Scientist: A tyrosine stands out on a helix near the C terminus of this target, a Rhodocyclus transcriptional regulator with an XRE-family HTH domain.

The target sequence is: MSSVHDRFPRLVRQLRKARGWSQEQLAEQADLNRSYVGEIERGTAAPSLQTAEKLAQALDLQLSALLAQCERSAQGAAAAHARRGVFDGYSLLSRAESKE

The starting minibinder, of 94 residues, is: SPEAEAAARQRELRELQDVIDMLERLVTRTARSDASNATKRRQLRKLRRLADDTELDLVLAYAPDGNASPEVRELIAALQRTARARRRLEARAA

Co-folded model of the target and the binder:
Amino acid sequence: MSSVHDRFPRLVRQLRKARGWSQEQLAEQADLNRSYVGEIERGTAAPSLQTAEKLAQALDLQLSALLAQCERSAQGAAAAHARRGVFDGYSLLSRAESKE
Amino acid sequence: SPEAEAAARQRELRELQDVIDMLERLVTRTARSDASNATKRRQLRKLRRLADDTELDLVLAYAPDGNASPEVRELIAALQRTARARRRLEARAA
């Protein structure tokens, strides 16, 4: 069972790569040192809460959402959970829109 | 079969596109409403949580190790465009 400490940097790397960003681009967006971003992603440096918040802000995501996802991934059901999330979001938005 | 799995994936990606389109419409509707600025901020925050959860679900399910197909990359870009529009509207409501 991996911890939030181990999963957060992996999630950051995954989100960065999915956007096509280099580590340098993420560091610039987060106002962090490029070498330090590399160390965080490799797990050789642990980010402070302030640093984690800078990374979340650079990705334009709430830190609470990232941490919640790290907790869900530790439970080993990420793909099944992701599909449920899509369904729940679609159902909620569809009801809200139809009230027009 | 590989064909059935591909078809299921394409259906899910189309559903995600529909969710993104709905998020964009709801952001615009919230901004144009007669609600107070405090109410608009609260509503936009809820939409942000949905958008963030949608992006995370998309990346975890369809961008393993961050490797995204062009179709998946375009959906991520659409979510990011919605986030930028929402930020501008939140700033005006503050």

How do they fit together?

Colleague: Every structure and outcome here comes from computation, not from experiment. The binder has three helices. Helix 1 lies along that tyrosine, target Tyr90, and its neighbor Leu93. Helix 2 covers target Leu15, Leu61 and Ala65, the following loop meets target Gln14, Lys17 and Ala18, and helix 3 reaches target Arg19 and Asp60.

Scientist: What does G66R do in the binder's loop?

Colleague: It is computed to be strongly unfavorable. The backbone of binder Gly66 hydrogen-bonds to that of target Ala18. Arginine loses this bond and only grazes target Lys17, while binder Ile76 comes off Ala18. The starting design remains the current lead.

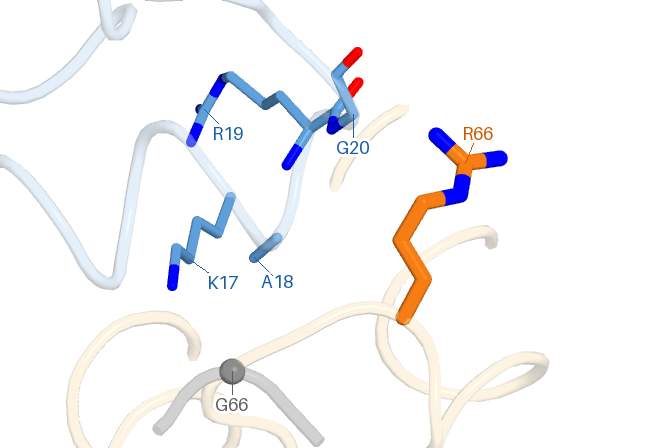
G66R near target Lys17, Ala18 and Arg19, with the old residue in gray, the new in orange and the target's in blue. Dashes in these pictures mark polar contacts in a single prediction; some don't hold up in repeat predictions, and the text doesn't count them.

Scientist: And G66I, at the same position?

Colleague: That too is computed to be strongly unfavorable. The bond to target Ala18 goes, the binder shifts, and its Asp65 loses a backbone bond to target Lys17. Since a charged and a nonpolar residue both fare badly, the loop may need glycine's small size or backbone freedom.

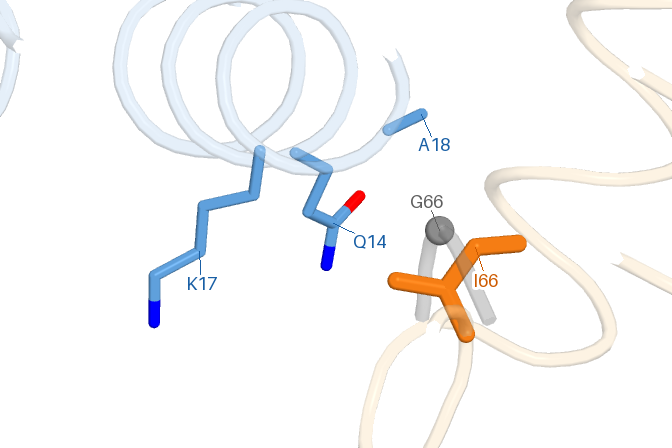
G66I beside target Gln14, Lys17 and Ala18.

Scientist: What about E12Q in helix 1, with I76D and Q80A in helix 3?

Colleague: This mutant is computed to be highly unfavorable. In the current lead, binder Glu12 forms a salt bridge with target Arg83, Ile76 rests on target Ala18, and Gln80 hydrogen-bonds to target Arg19. The mutant cannot be placed reliably on the target, so its contacts are unknown, and no single mutation can be blamed.

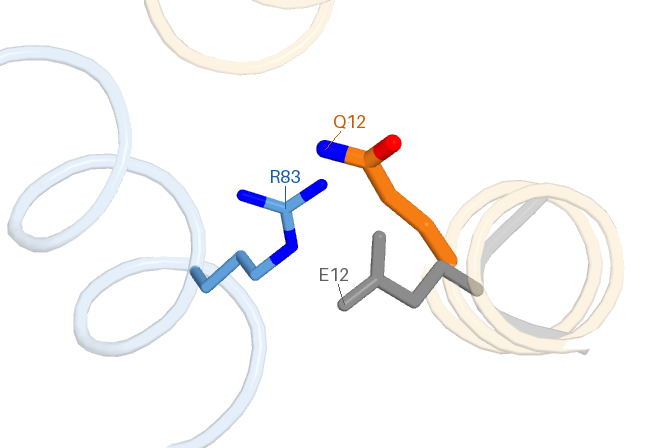
E12Q near target Arg83, with the mutant laid onto the earlier design's pose.

Scientist: Suppose E12D comes with R48Y and R87E, one mutation per helix.

Colleague: The combination is computed to be unfavorable. The shorter Asp12 trades the salt bridge with target Arg83 for a bond to the backbone of target Ala79. Binder Arg48 and Arg87 both pair with target Asp60, and neither replacement holds a lasting contact. Losing these charge pairs is a plausible cause.

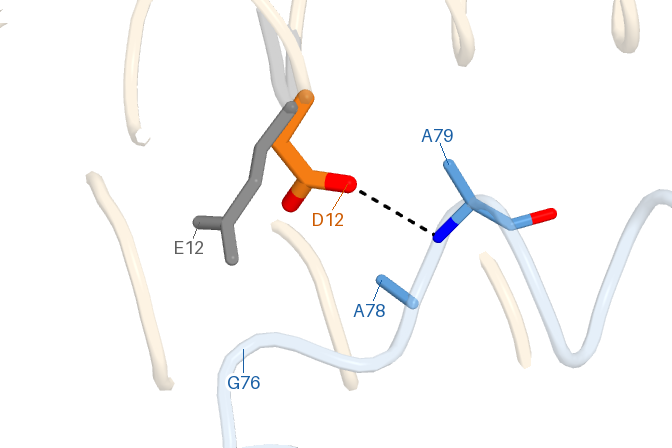
E12D with target Gly76, Ala78 and Ala79.

Scientist: How do R48M, L56S and Y62W fare, all in helix 2?

Colleague: Together they are computed to be unfavorable. Binder Leu56 nestles among target Leu11, Leu15, Ala65, Leu66 and Gln69, whereas the small, polar serine only brushes Leu15 and Gln69. Met48 gives up the salt bridge to target Asp60, Trp62 finds no stable partner, and the binder moves. The vacated nonpolar patch may account for part of the cost.

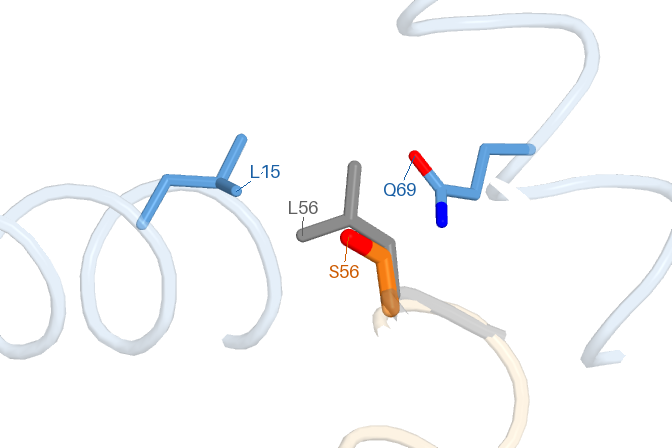
L56S beside target Leu15 and Gln69.

Scientist: What happens with L60P, near the end of helix 2?

Colleague: It is computed to be favorable, and this mutant becomes the current lead. Leucine lies against target Gln69, while proline only skims target Leu11, Gln14 and Gln69. Binder Gly66 also loses its bond to target Ala18, and Ile76 its packing there. The contacts don't explain the gain.

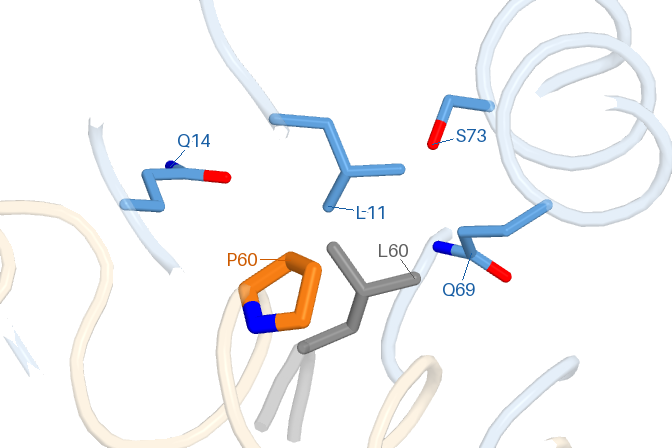
L60P among target Leu11, Gln14, Gln69 and Ser73.

Scientist: And D57Y, a turn earlier in that helix?

Colleague: This is computed to be favorable as well, and it joins L60P in the current lead. Binder Asp57 pairs with target Arg72 and touches His81 and Ala82. Tyrosine instead lies against target Ala82 and Arg83, and the binder shifts so that its Glu15, Leu16 and Val19 meet target Phe87. The new packing may outweigh the lost salt bridge.

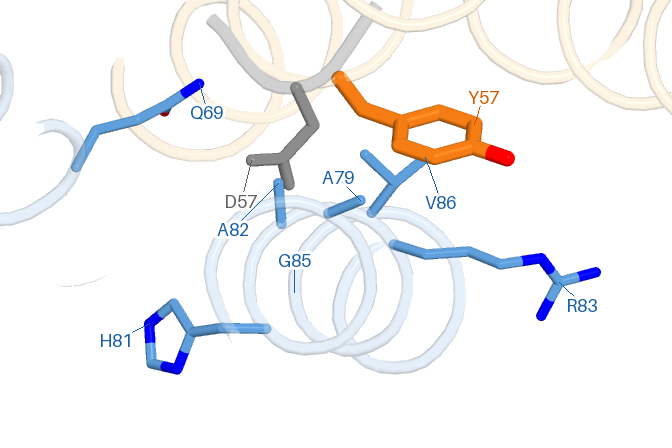
D57Y with target His81, Ala82, Arg83 and Val86.

Scientist: In that background, what does G66V do?

Colleague: Valine is computed to be unfavorable. Binder Gly66 now makes only glancing contact, and valine does settle against target Ala18. But binder Leu56 loses a backbone bond to target Gln69, and Pro60 leaves target Gln14. Again, a side chain here seems to disturb the surrounding fit.

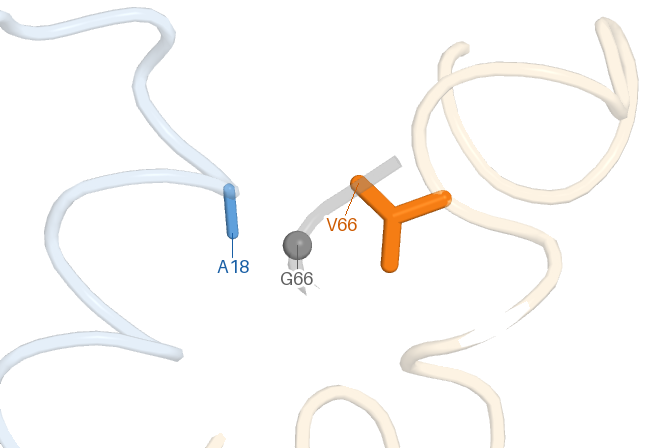
G66V next to target Ala18.

Scientist: Take R25K in helix 1, L50Y in helix 2 and A63F in the loop.

Colleague: That set is computed to be strongly unfavorable. Lys25 keeps the charge but loses arginine's salt bridge to target Glu97. Binder Leu50 contacts target Val86, Gly89 and Leu93, and the bulkier tyrosine lets go of Val86. Phe63 gains packing against target Lys17 and Ala18, evidently without rescuing the mutant.

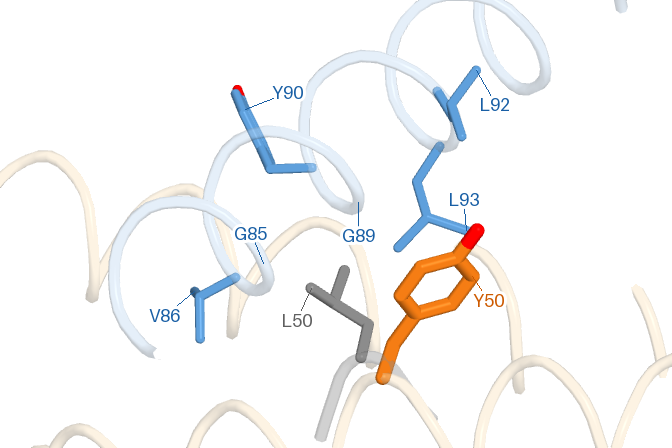
L50Y near target Val86, Gly89 and Leu93.

Scientist: What of Q43Y and L56N in helix 2, with Q80D?

Colleague: They are computed to be unfavorable by a wide margin. Tyr43 hardly reaches target Leu93. Asn56 bonds to the backbone of target Ala65 but loses leucine's contact with target Leu15. Asp80 gains a salt bridge to target Arg19, yet sits near the like charge of target Asp60. Lost nonpolar packing and repulsion could both contribute.

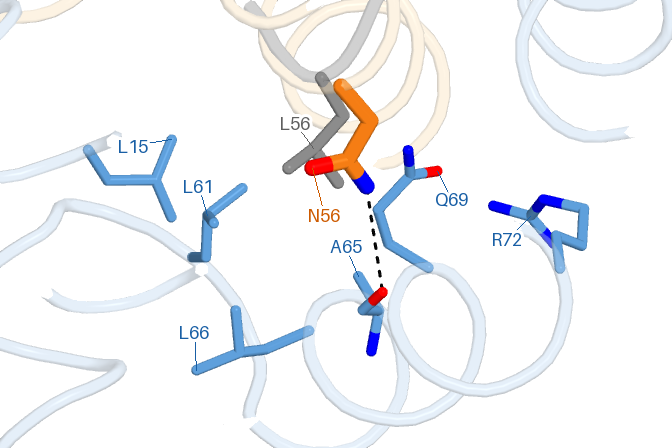
L56N among target Leu15, Leu61, Ala65 and Gln69.

Scientist: How about D18M in helix 1, with Y57W and Q80Y?

Colleague: The trio is computed to be unfavorable. Each new side chain adds packing: Met18 on target Tyr90, Trp57 on target Val86, and Tyr80 on target Ala18. However, binder Leu16 and Val19 leave target Phe87, and binder Asp53 leaves Val86. The larger residues may gain their contacts at the expense of others.

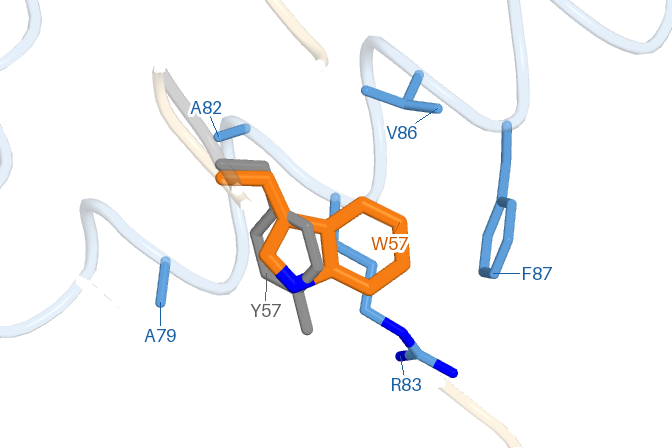
Y57W beside target Ala82, Arg83, Val86 and Phe87.

Scientist: And E15M in helix 1, with T54V and E55F in helix 2?

Colleague: This mutant is computed to be favorable, and all three mutations enter the current lead. Binder position 15 moves from target Phe87 to Val86 and Tyr90. Val54 sits against target Val86, which threonine only grazes. Phe55 gives up a salt bridge with target Arg19 but packs against it, keeps target Leu15 and adds Leu61. Nonpolar side chains seem to suit these largely nonpolar surfaces, though the credit can't be divided.

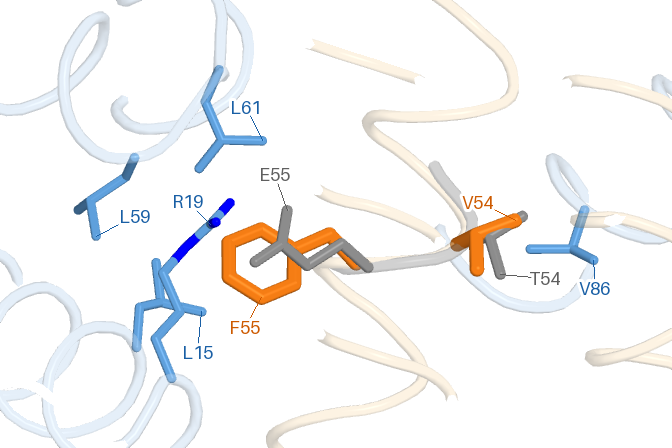
E55F and T54V with target Leu15, Arg19, Leu61 and Val86.

Scientist: Back in the loop, what does P64S do?

Colleague: It is computed to be sharply unfavorable. The backbone of binder Pro64 hydrogen-bonds to target Gln14, which serine scarcely touches. Farther off, binder Glu12 loses its salt bridge to target Arg83. Proline's ring restricts the backbone and probably holds the loop in position.

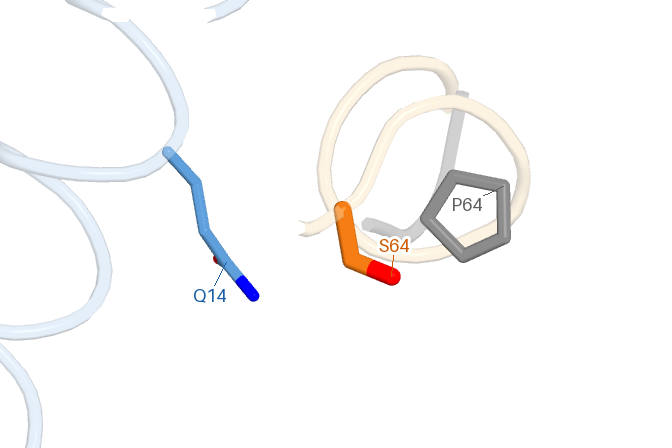
P64S next to target Gln14.

Scientist: What about R87N in helix 3?

Colleague: That is computed to be about neutral, so the current lead keeps arginine. Binder Arg87 forms a salt bridge with target Asp60 and bonds to the backbone of target Gln57. Asparagine still hydrogen-bonds to Asp60, which may be enough here.

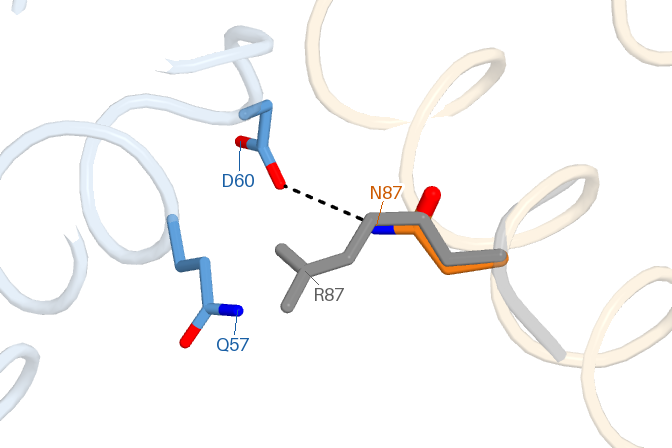
R87N near target Gln57 and Asp60.

Scientist: And K46Y in helix 2?

Colleague: The mutation is computed to be unfavorable. Binder Lys46 leans on target Leu93, presumably through its flexible hydrocarbon stem, whereas tyrosine makes no persistent contact. Binder Leu50 also loses Leu93, although Leu26 gains it. A rigid ring may fit this spot less well.

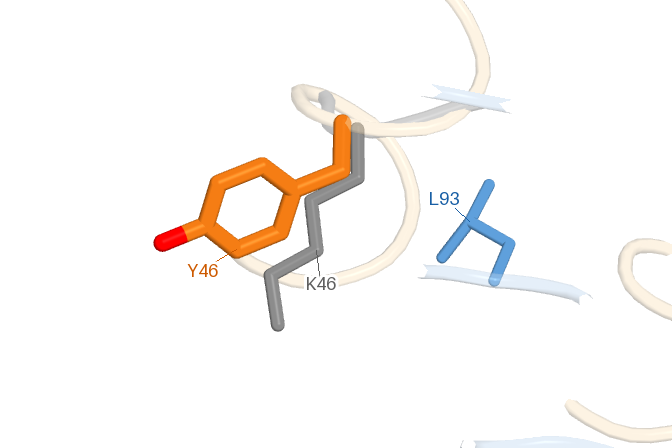
K46Y beside target Leu93.

Scientist: What if P64M and G66W come with Q80L?

Colleague: The result is computed to be strongly unfavorable. Met64 loses the backbone bond to target Gln14. Trp66 spreads over target Gln14, Lys17 and Ala18 but lacks the backbone bond to Ala18, which glycine makes again in the current lead. Leu80 touches target Arg19 without glutamine's hydrogen bond. This fits the loop's apparent need for proline and glycine, without isolating either.

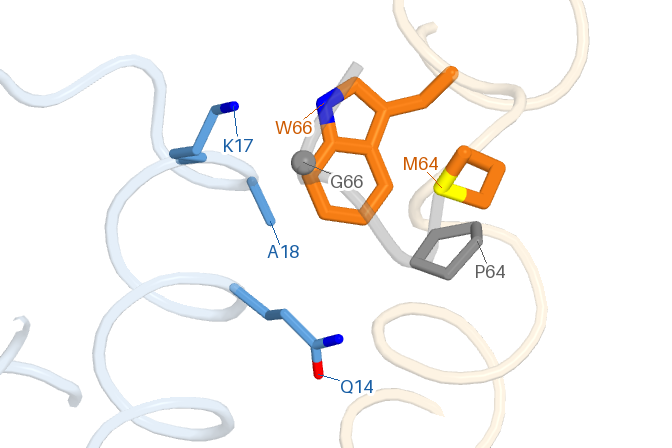
G66W and P64M with target Gln14, Lys17 and Ala18.

Scientist: How does L56K fare by itself?

Colleague: Lysine is computed to be highly unfavorable. Binder Leu56 contacts target Leu15, Leu61, Ala65 and Gln69, and lysine retains only Gln69. Binder Arg48 and Asp52 also lose their hydrogen bonds to target Gln62. As the serine and asparagine mutants suggest, this patch probably needs a nonpolar side chain, and burying a charge is generally costly.

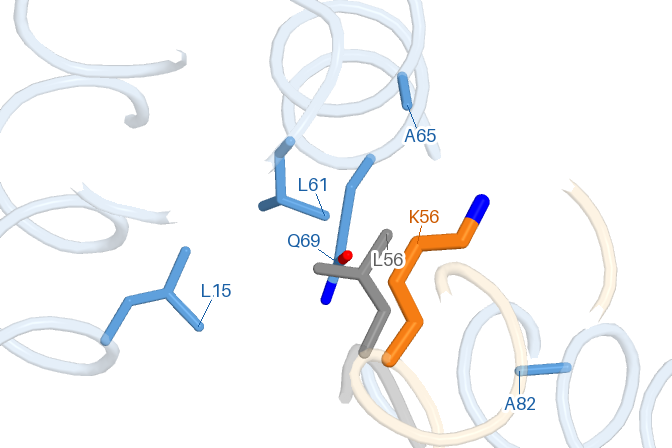
L56K among target Leu15, Leu61, Ala65 and Gln69.

Scientist: And I76E in helix 3?

Colleague: It is computed to be strongly unfavorable. Binder Ile76 rests against target Ala18 and Arg19. Glutamate gains a salt bridge to Arg19 but loses Ala18, and the binder's hydrogen bonds to target Gln62 disappear. The charge pair may not repay the cost of stripping water from a carboxylate.

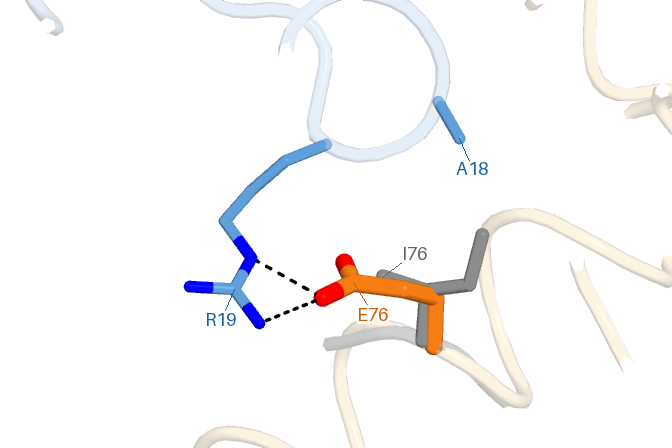
I76E beside target Ala18 and Arg19.

Scientist: What does M22A do in helix 1?

Colleague: Alanine is computed to be unfavorable. Binder Met22 spans target Tyr90, Leu93 and Ser94, while alanine merely brushes target Glu97. Binder Asp18 picks up Tyr90, and binder Leu23 and Leu26 pick up Leu93, but they apparently cannot replace methionine's long reach.

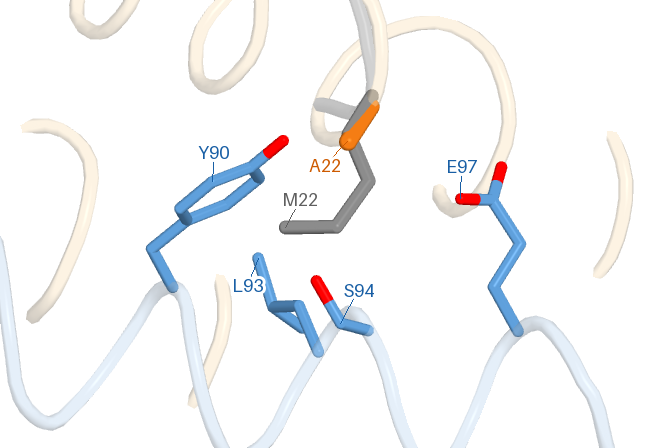
M22A with target Tyr90, Leu93, Ser94 and Glu97.

Scientist: Which design comes out best overall?

Colleague: The one carrying E15M, T54V, E55F, D57Y and L60P. It is computed to be far more favorable than the start, and its interface is predicted with confidence, though whether it really binds is unknown.

Its sequence is: SPEAEAAARQRELRMLQDVIDMLERLVTRTARSDASNATKRRQLRKLRRLADDVFLYLVPAYAPDGNASPEVRELIAALQRTARARRRLEARAA

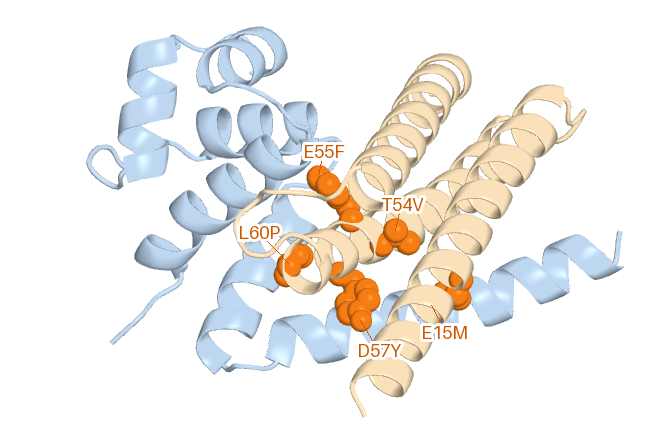
The final complex, with the target in pale blue, the binder in pale orange and the side chains that differ from the start as orange spheres.

Scientist: So what does this target want from a binder?

Colleague: The predictions favor a largely nonpolar helix 2, with binder Leu56 against target Leu15, Leu61 and Ala65, and binder Tyr57 against target Ala82 and Arg83. They favor binder Met15, Val54 and Phe55 as a group, covering target Tyr90, Val86 and the patch around Leu15. Binder Met22 offers a long side chain to target Tyr90 and Leu93, binder Lys46 and Leu50 also meet Leu93, and binder Ile76 gives target Ala18 and Arg19 a nonpolar partner.

In the binder's loop they favor Pro64 and Gly66, whose backbones bond to target Gln14 and Ala18. Pro60 is preferred just before it, for reasons that remain unclear. Around the edge, the best design keeps charged or polar partners for target Arg83, Glu97, Asp60 and Arg19, and asparagine serves about as well as arginine at binder position 87.

The predictions argue against replacing binder Gly66 or Pro64, putting polar residues at 56 or acids at 76, trimming Met22, or placing tyrosine at 46. An added ring or salt bridge is not enough in these models, and has to be weighed against the contacts it displaces.